The target was a Streptococcus polymerase nucleotidyl transferase domain-containing protein, or possibly one domain of it: MTLAKLHFNDQGNLNGGILTNISLAQIQSTLVDNFPNSTTRTRNFQALSTFLKNLDSNIITRIWLDGSFCTQKENPKDIDVLLFFKHSPDIEKYLKDIKEKASTCLDIYQIGDKDHIEKTRPIYSHMAHNETYWMGQFGFDRNRNHKGIIELKTENLK

The starting design was a 65-residue minibinder: MDEEDKFYVLMAIKSIYKQGDKSGAEEAVEFYIEEADDDDDYDELEDFAKSNGLDDLIDFVKKKR

This is the structural model for those sequences.
């Protein structure tokens, strides 16, 4: 199986739409090791890696990464992290706890994972609308240039 | 509407609103109201909106209730 490759386009953004089958090692290589003079990227990635490895994959099913960390900006202040959750009995407490414990360099957002809801349930369309709106927010920069989104499956981070 | 569905819809309302899609948030609020079983569900929506800084939606909920 060939993993997708991370590369930057002419605008300094990751090329592609939603980039799947990306490993933490690929993220480190492309977004950290390629910036040896960065004063923020190593710290941001260490915080991200620790946060992601401590997630319960039965609750947080997939993740989108974006923001200036996913561009050629030398010193991004933070990483935008969108978490997709599956409901569980203590979901509200869990979501609060992981957000409170996250490093301040991680901007954590949380939405329900429509991929764990049958398309015939009436709530599905509102969840799909929400994900589509995030795709628009993450998938373009402020000049409306295309920007790739890294999607991780939490179960693959173990 | 059961507790699982309520939580999913409430979280969708919050996320859509916080991203600036007021119209989409109002559509999700209308869905919640149409599927509400009783006054406790309406109160839960209003309390959720207050707790999460969704002030415009509080007025909208009261108009649709």
């Amino acid at each position: 199986m060939t993993l997708a490759k991370l590369h930057f386009n002419d605008q300094g953004n990751l090329n592609g739409g939603i980039l799947t089958n990306i490993s933490l090692a690929q993220i480190q290589s492309t977004l950290v090791d390629n910036f040896p003079n960065s004063t923020t990227r190593t710290r941001n990635f260490q915080a991200l890696s620790t946060f992601l490895k401590n997630l319960d994959s039965n609750i947080i099913t997939r993740i989108w990464l974006d923001g200036s960390f996913c561009t050629q900006k030398e010193n991004p202040k933070d990483i935008d992290v969108l978490l997709f959750f599956k409901h569980s009995p203590d979901i509200e407490k869990y979501l609060k706890d992981i957000k409170e414990k996250a490093s301040t360099c991680l901007d954590i957002y949380q939405i329900g994972d429509k991929d764990h809801i049958e398309k015939t349930r009436p709530i599905y369309s509102h969840m799909a609308h929400n994900e589509t709106y995030w795709m628009g927010q993450f998938g373009f920069d402020r000049n409306r240039n295309h920007k790739g989104i890294i999607e991780l499956k939490t179960e693959n981070l173990k | 509407m059961d507790e699982e569905d309520k939580f999913y819809v409430l979280m969708a309302i919050k996320s859509i609103y916080k991203q600036g899609d007021k119209s989409g948030a109002e559509e999700a609020v209308e869905f919640y109201i149409e599927e509400a079983d009783d006054d406790d569900d309406y109160d839960e929506l209003e309390d959720f909106a207050k707790s999460n800084g969704l002030d415009d939606l509080i007025d909208f909920v009261k108009k649709k209730r």

The binder laid its first helix across a largely hydrophobic site, running from target Phe85, His87 and Leu95 past Ile123 and Met127 to Tyr133 and Trp134. Its second helix rested against target His126. Each variant below was built on the best design so far, called the parent. All structures and outcomes were computed, and none was measured in an experiment.

Glu3Lys, near the start of the binder's first helix, was predicted to be harmless. The glutamate had only grazed target His87, and the lysine found no lasting partner. Reversing a charge so far out on the rim brought no advantage, and the parent was kept.

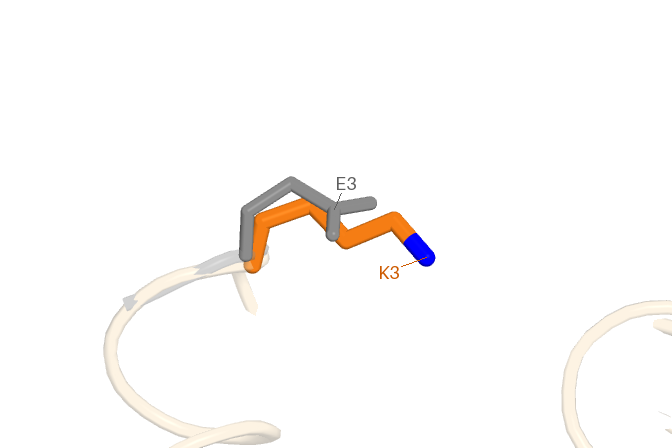
Binder edit Glu3Lys, with the old side chain gray and the new one orange; target residues, blue in close-ups, are too distant to appear here. Dashes in these pictures mark polar contacts in a single prediction; the description keeps to bonds found in a majority of the models.

Glu4Tyr, one position along, came out far behind in the prediction. The glutamate had leaned on target His87 and formed a salt bridge with target Arg121. Tyrosine preserved the His87 contact, but a neutral ring cannot replace a charge pair, which probably explained the setback.

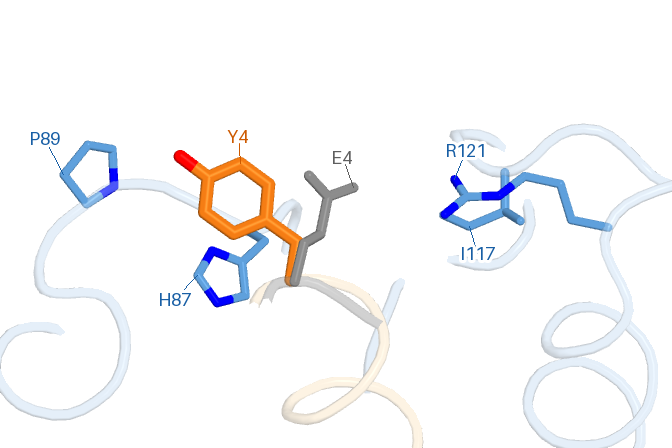
Binder edit Glu4Tyr with target His87, Pro89, Ile117 and Arg121.

Phe7Trp enlarged an aromatic side chain in the first helix, and its predicted effect was neutral. Tryptophan kept the phenylalanine's contacts with target His87, Ile91 and Glu92 but gave up Phe85 and Leu95. The binder shifted, bringing its Met11 against target Leu95 and Gln110 while its Tyr8 and Val9 left target Ile123. Gains and losses may have cancelled, and the edit was not retained.

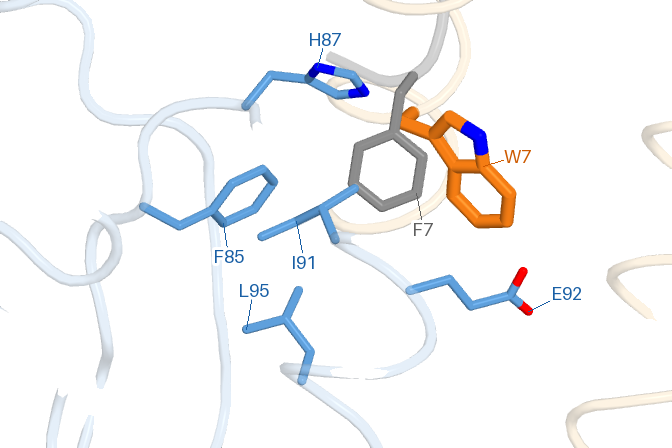
Binder edit Phe7Trp with target Phe85, His87, Ile91, Glu92 and Leu95.

The calculation disfavored Met11Lys, in the middle of the same helix. Both side chains touched target Phe85, so the contacts alone did not explain the result. One plausible cost was placing a charged group, which prefers water, beside a hydrophobic surface.

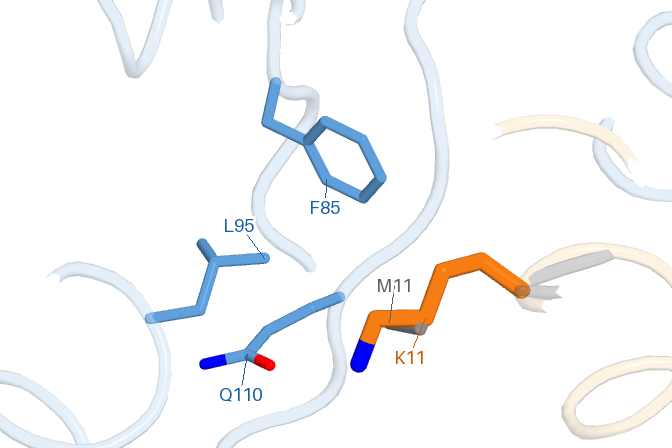
Binder edit Met11Lys with target Phe85, Leu95 and Gln110.

Tyr8Phe had a strongly negative predicted effect. This first-helix tyrosine had nestled among target Phe85, His87, Gly112, Ile117, Ile123 and Met127, and had hydrogen-bonded to the His87 backbone. With phenylalanine, the binder could not be placed reliably on the target. The two residues differ only by a hydroxyl, suggesting that the hydrogen bond helped to anchor the helix.

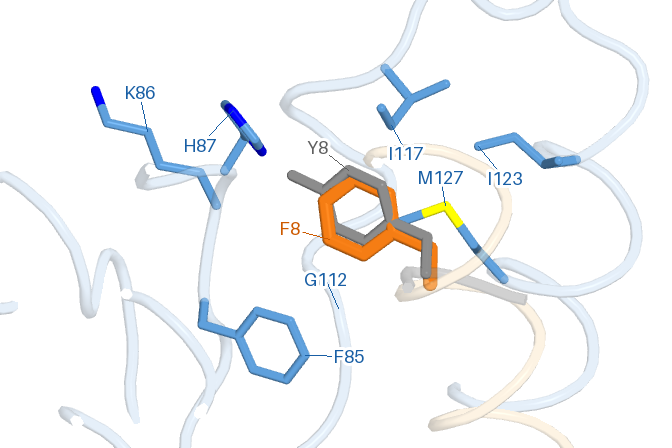
Binder edit Tyr8Phe amid target residues including Phe85, His87, Ile117 and Met127.

Leu10Arg, also in the first helix, came out ahead in the prediction. Neither leucine nor arginine made a persistent contact with the target, leaving the gain without a direct explanation. A charged side chain may simply have suited an exposed position better. This variant became the parent.

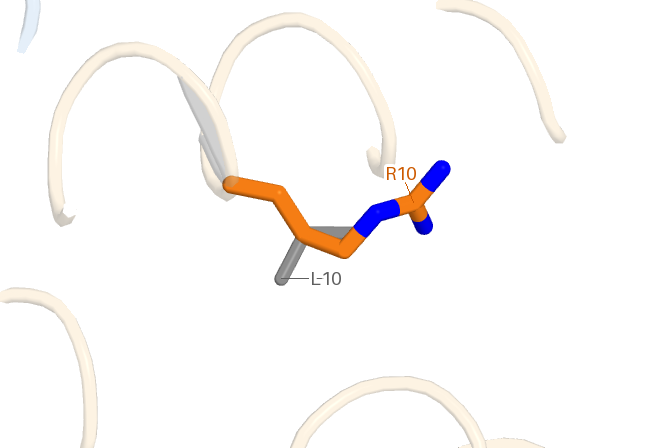
Binder edit Leu10Arg, with no target residue near enough to be shown.

Gly24Met, in the second helix, was predicted to be very harmful. Where glycine had just brushed target His129, methionine pressed against both His129 and Tyr133. However, binder Ile16 and Asp21 lost their interactions with target His129, and binder Ala28 came away from target His126. The added bulk seemed to wedge apart surfaces that had fitted closely.

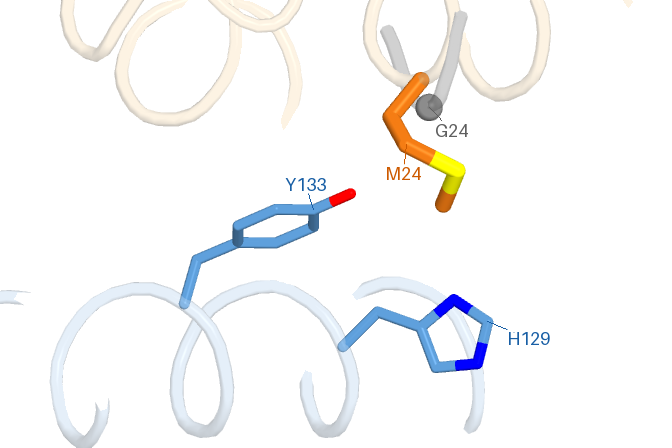
Binder edit Gly24Met with target His129 and Tyr133.

Ile16Ala, toward the end of the first helix, was heavily disfavored by the calculation. Isoleucine had rested on target His129 and Asn130, whereas alanine's small methyl group held on to neither. Other interactions went too, including the hydrogen bond from binder Ser15 to target Trp134. The larger side chain probably helped to seat this end of the helix.

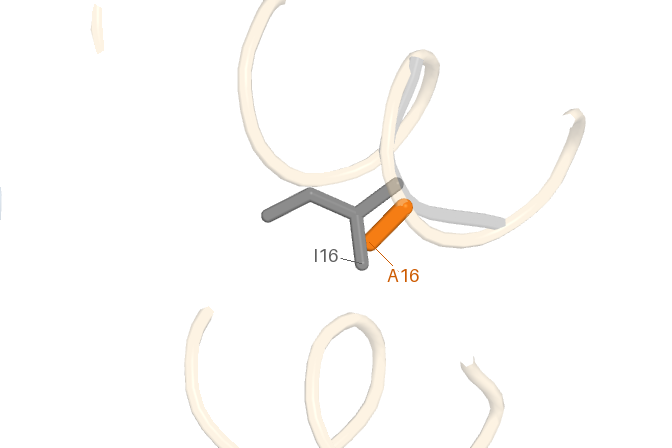
Binder edit Ile16Ala, with the old binder overlaid on the new pose and no target residue close enough to draw.

Tyr8Leu fell far behind the parent in the prediction. Leucine still reached target Phe85, Ile123 and Met127, but it lost His87, Gly112 and Ile117, along with the backbone hydrogen bond. Like phenylalanine, it offered hydrophobic surface without a hydroxyl, and that was apparently too little for this pocket.

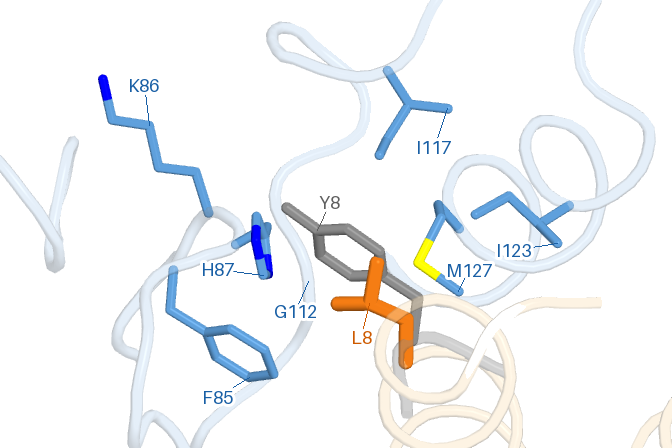
Binder edit Tyr8Leu amid target residues including Phe85, His87, Ile123 and Met127.

For Asp5Trp, early in the first helix, the predicted effect was sharply negative. Aspartate had formed a salt bridge with target Arg121 and lain against Ile123. The tryptophan variant yielded no trustworthy arrangement of the complex. Lost charge, added bulk or both could have been responsible.

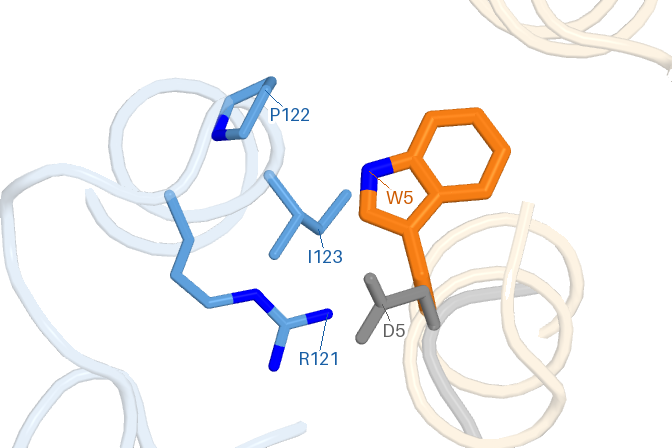
Binder edit Asp5Trp with target Arg121, Pro122 and Ile123.

Phe7Ala was predicted to be helpful. The ring had contacted target Phe85, His87, Ile91, Glu92 and Leu95, a patch that alanine only skimmed. The binder shifted, however: its Arg10 gained a salt bridge with target Glu92, its Met11 reached the same residue, and its Glu4 paired with target Arg121. Some contacts with target Ile123 and Asn130 were lost. Removing the ring may have let the helix settle more favorably, and the new parent carried both Ala7 and Arg10.

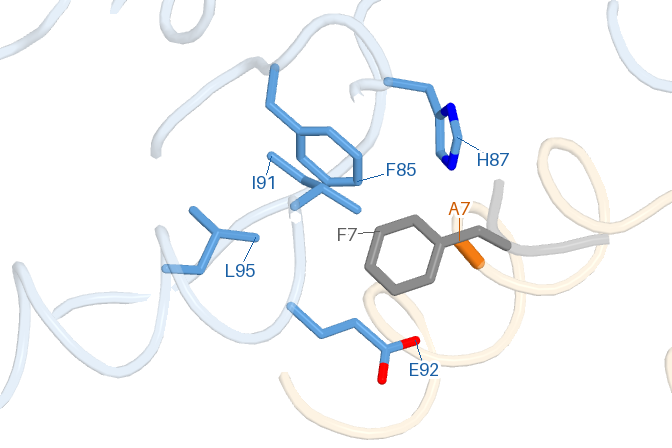
Binder edit Phe7Ala with target Phe85, His87, Ile91, Glu92 and Leu95.

Gln19Asn, at the end of the first helix, came out level in the prediction. The shorter amide kept the hydrogen bonds to target Tyr133 and Gln137 and the contact with Trp134, though it no longer reached Tyr109. Binder Asp21 also gained packing against target Tyr133. Either amide seemed adequate, and glutamine stayed.

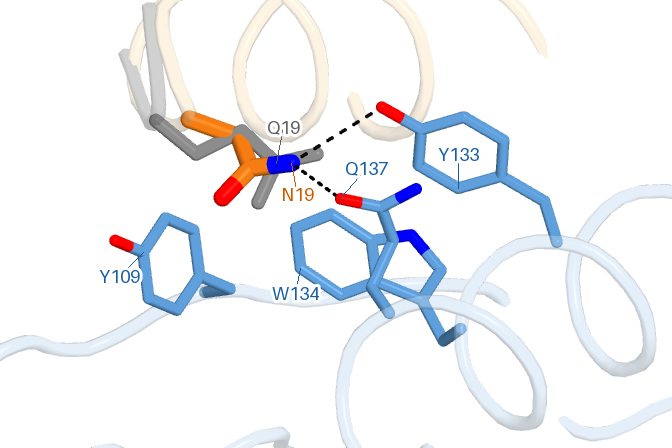
Binder edit Gln19Asn with target Tyr109, Tyr133, Trp134 and Gln137.

The calculation was indifferent to Glu3Met. Methionine, like glutamate, made only glancing contact with target His87. Hydrogen bonds from binder Met11 and Ser15 to target Gln110 disappeared, as did the contact between binder Lys18 and target Tyr109, without an evident cost. As with lysine here, the parent was unchanged.

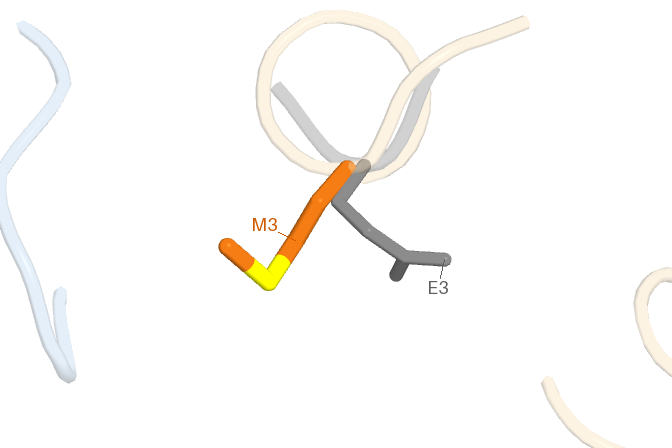
Binder edit Glu3Met, with no target residue within drawing range.

Asp2Gly, in the loop before the first helix, was predicted to be harmless. Aspartate had scarcely reached target Arg121, and glycine had no stable partner, so there was probably little to lose locally. Farther along the binder, interactions with target Glu92 and Gln110 dropped away. The edit was not carried forward.

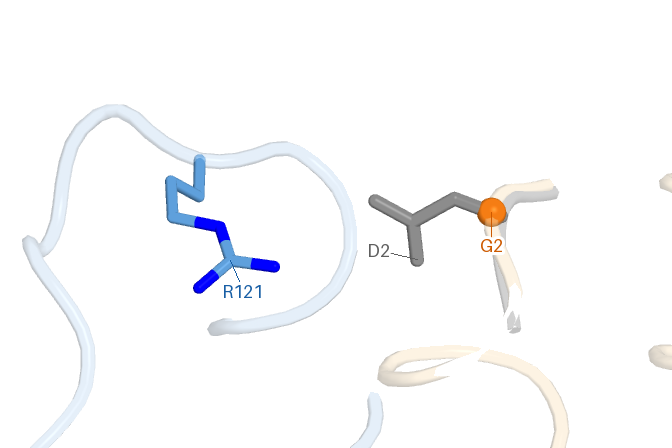
Binder edit Asp2Gly with target Arg121.

Tyr8Leu, now made in the parent containing Ala7, was again strongly disfavored by the calculation. Leucine touched target Phe85, Ile123 and Met127 but surrendered Gly112, Ile117 and His87, including the hydrogen bond. A new salt bridge from binder Asp2 to target Arg121 did not make up the difference. The preference for tyrosine had survived the binder's shift.

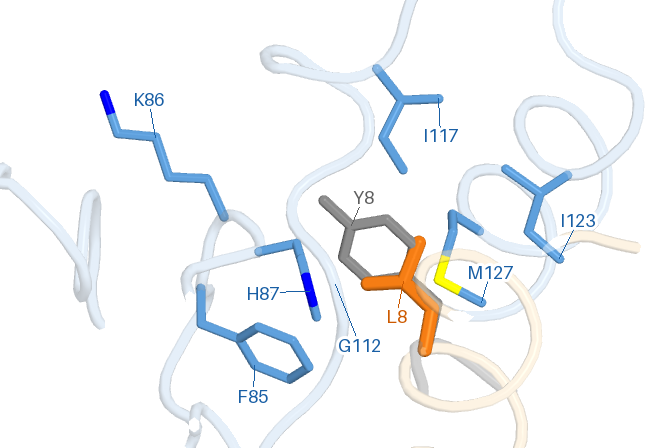
Binder edit Tyr8Leu with target residues including Phe85, His87, Gly112 and Ile117.

Phe31Tyr, in the second helix, had no appreciable predicted effect. Phenylalanine had lain against target Ile123 and His126, while tyrosine kept only His126. The added hydroxyl found no hydrogen-bond partner on the target, and the parent remained in place.

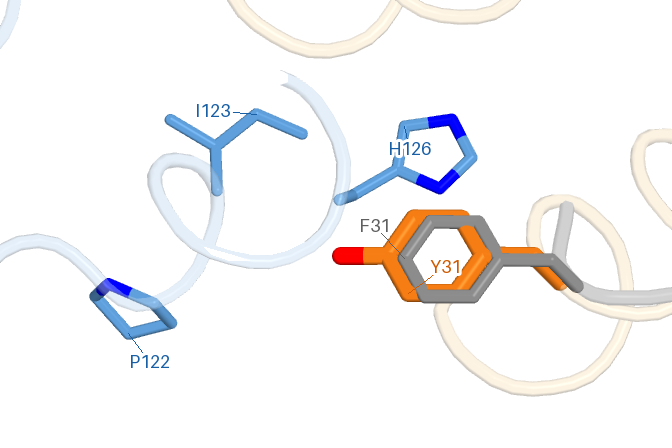
Binder edit Phe31Tyr with target Pro122, Ile123 and His126.

The best design overall combined Phe7Ala with Leu10Arg and came out far ahead of the start in the prediction, with a confidently modelled interface: MDEEDKAYVRMAIKSIYKQGDKSGAEEAVEFYIEEADDDDDYDELEDFAKSNGLDDLIDFVKKKR

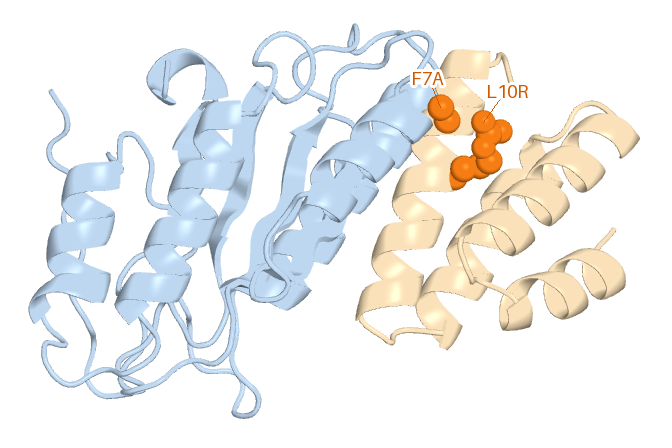
The final complex, with the target pale blue, the binder pale orange and the side chains changed by Phe7Ala and Leu10Arg as orange spheres.

Against this target, the predictions favored a helix anchored by binder Tyr8, with its ring among hydrophobic residues and its hydroxyl able to reach the backbone of target His87. They also favored acidic side chains at binder positions 4 and 5, facing target Arg121, and hydrophobic ones at positions 11 and 16. Alanine was preferred to an aromatic ring at binder position 7, although it was tested only alongside Arg10, which then paired with target Glu92.

There was more freedom elsewhere on the binder. Either amide served at position 19, beside target Tyr133 and Gln137, and either phenylalanine or tyrosine at position 31, against target His126. Positions 2 and 3 tolerated the edits tried. The changes to avoid, according to the predictions, were replacing Tyr8, trading the acids at 4 and 5 for aromatics, putting lysine at 11, trimming Ile16 to alanine and crowding the close approach at Gly24.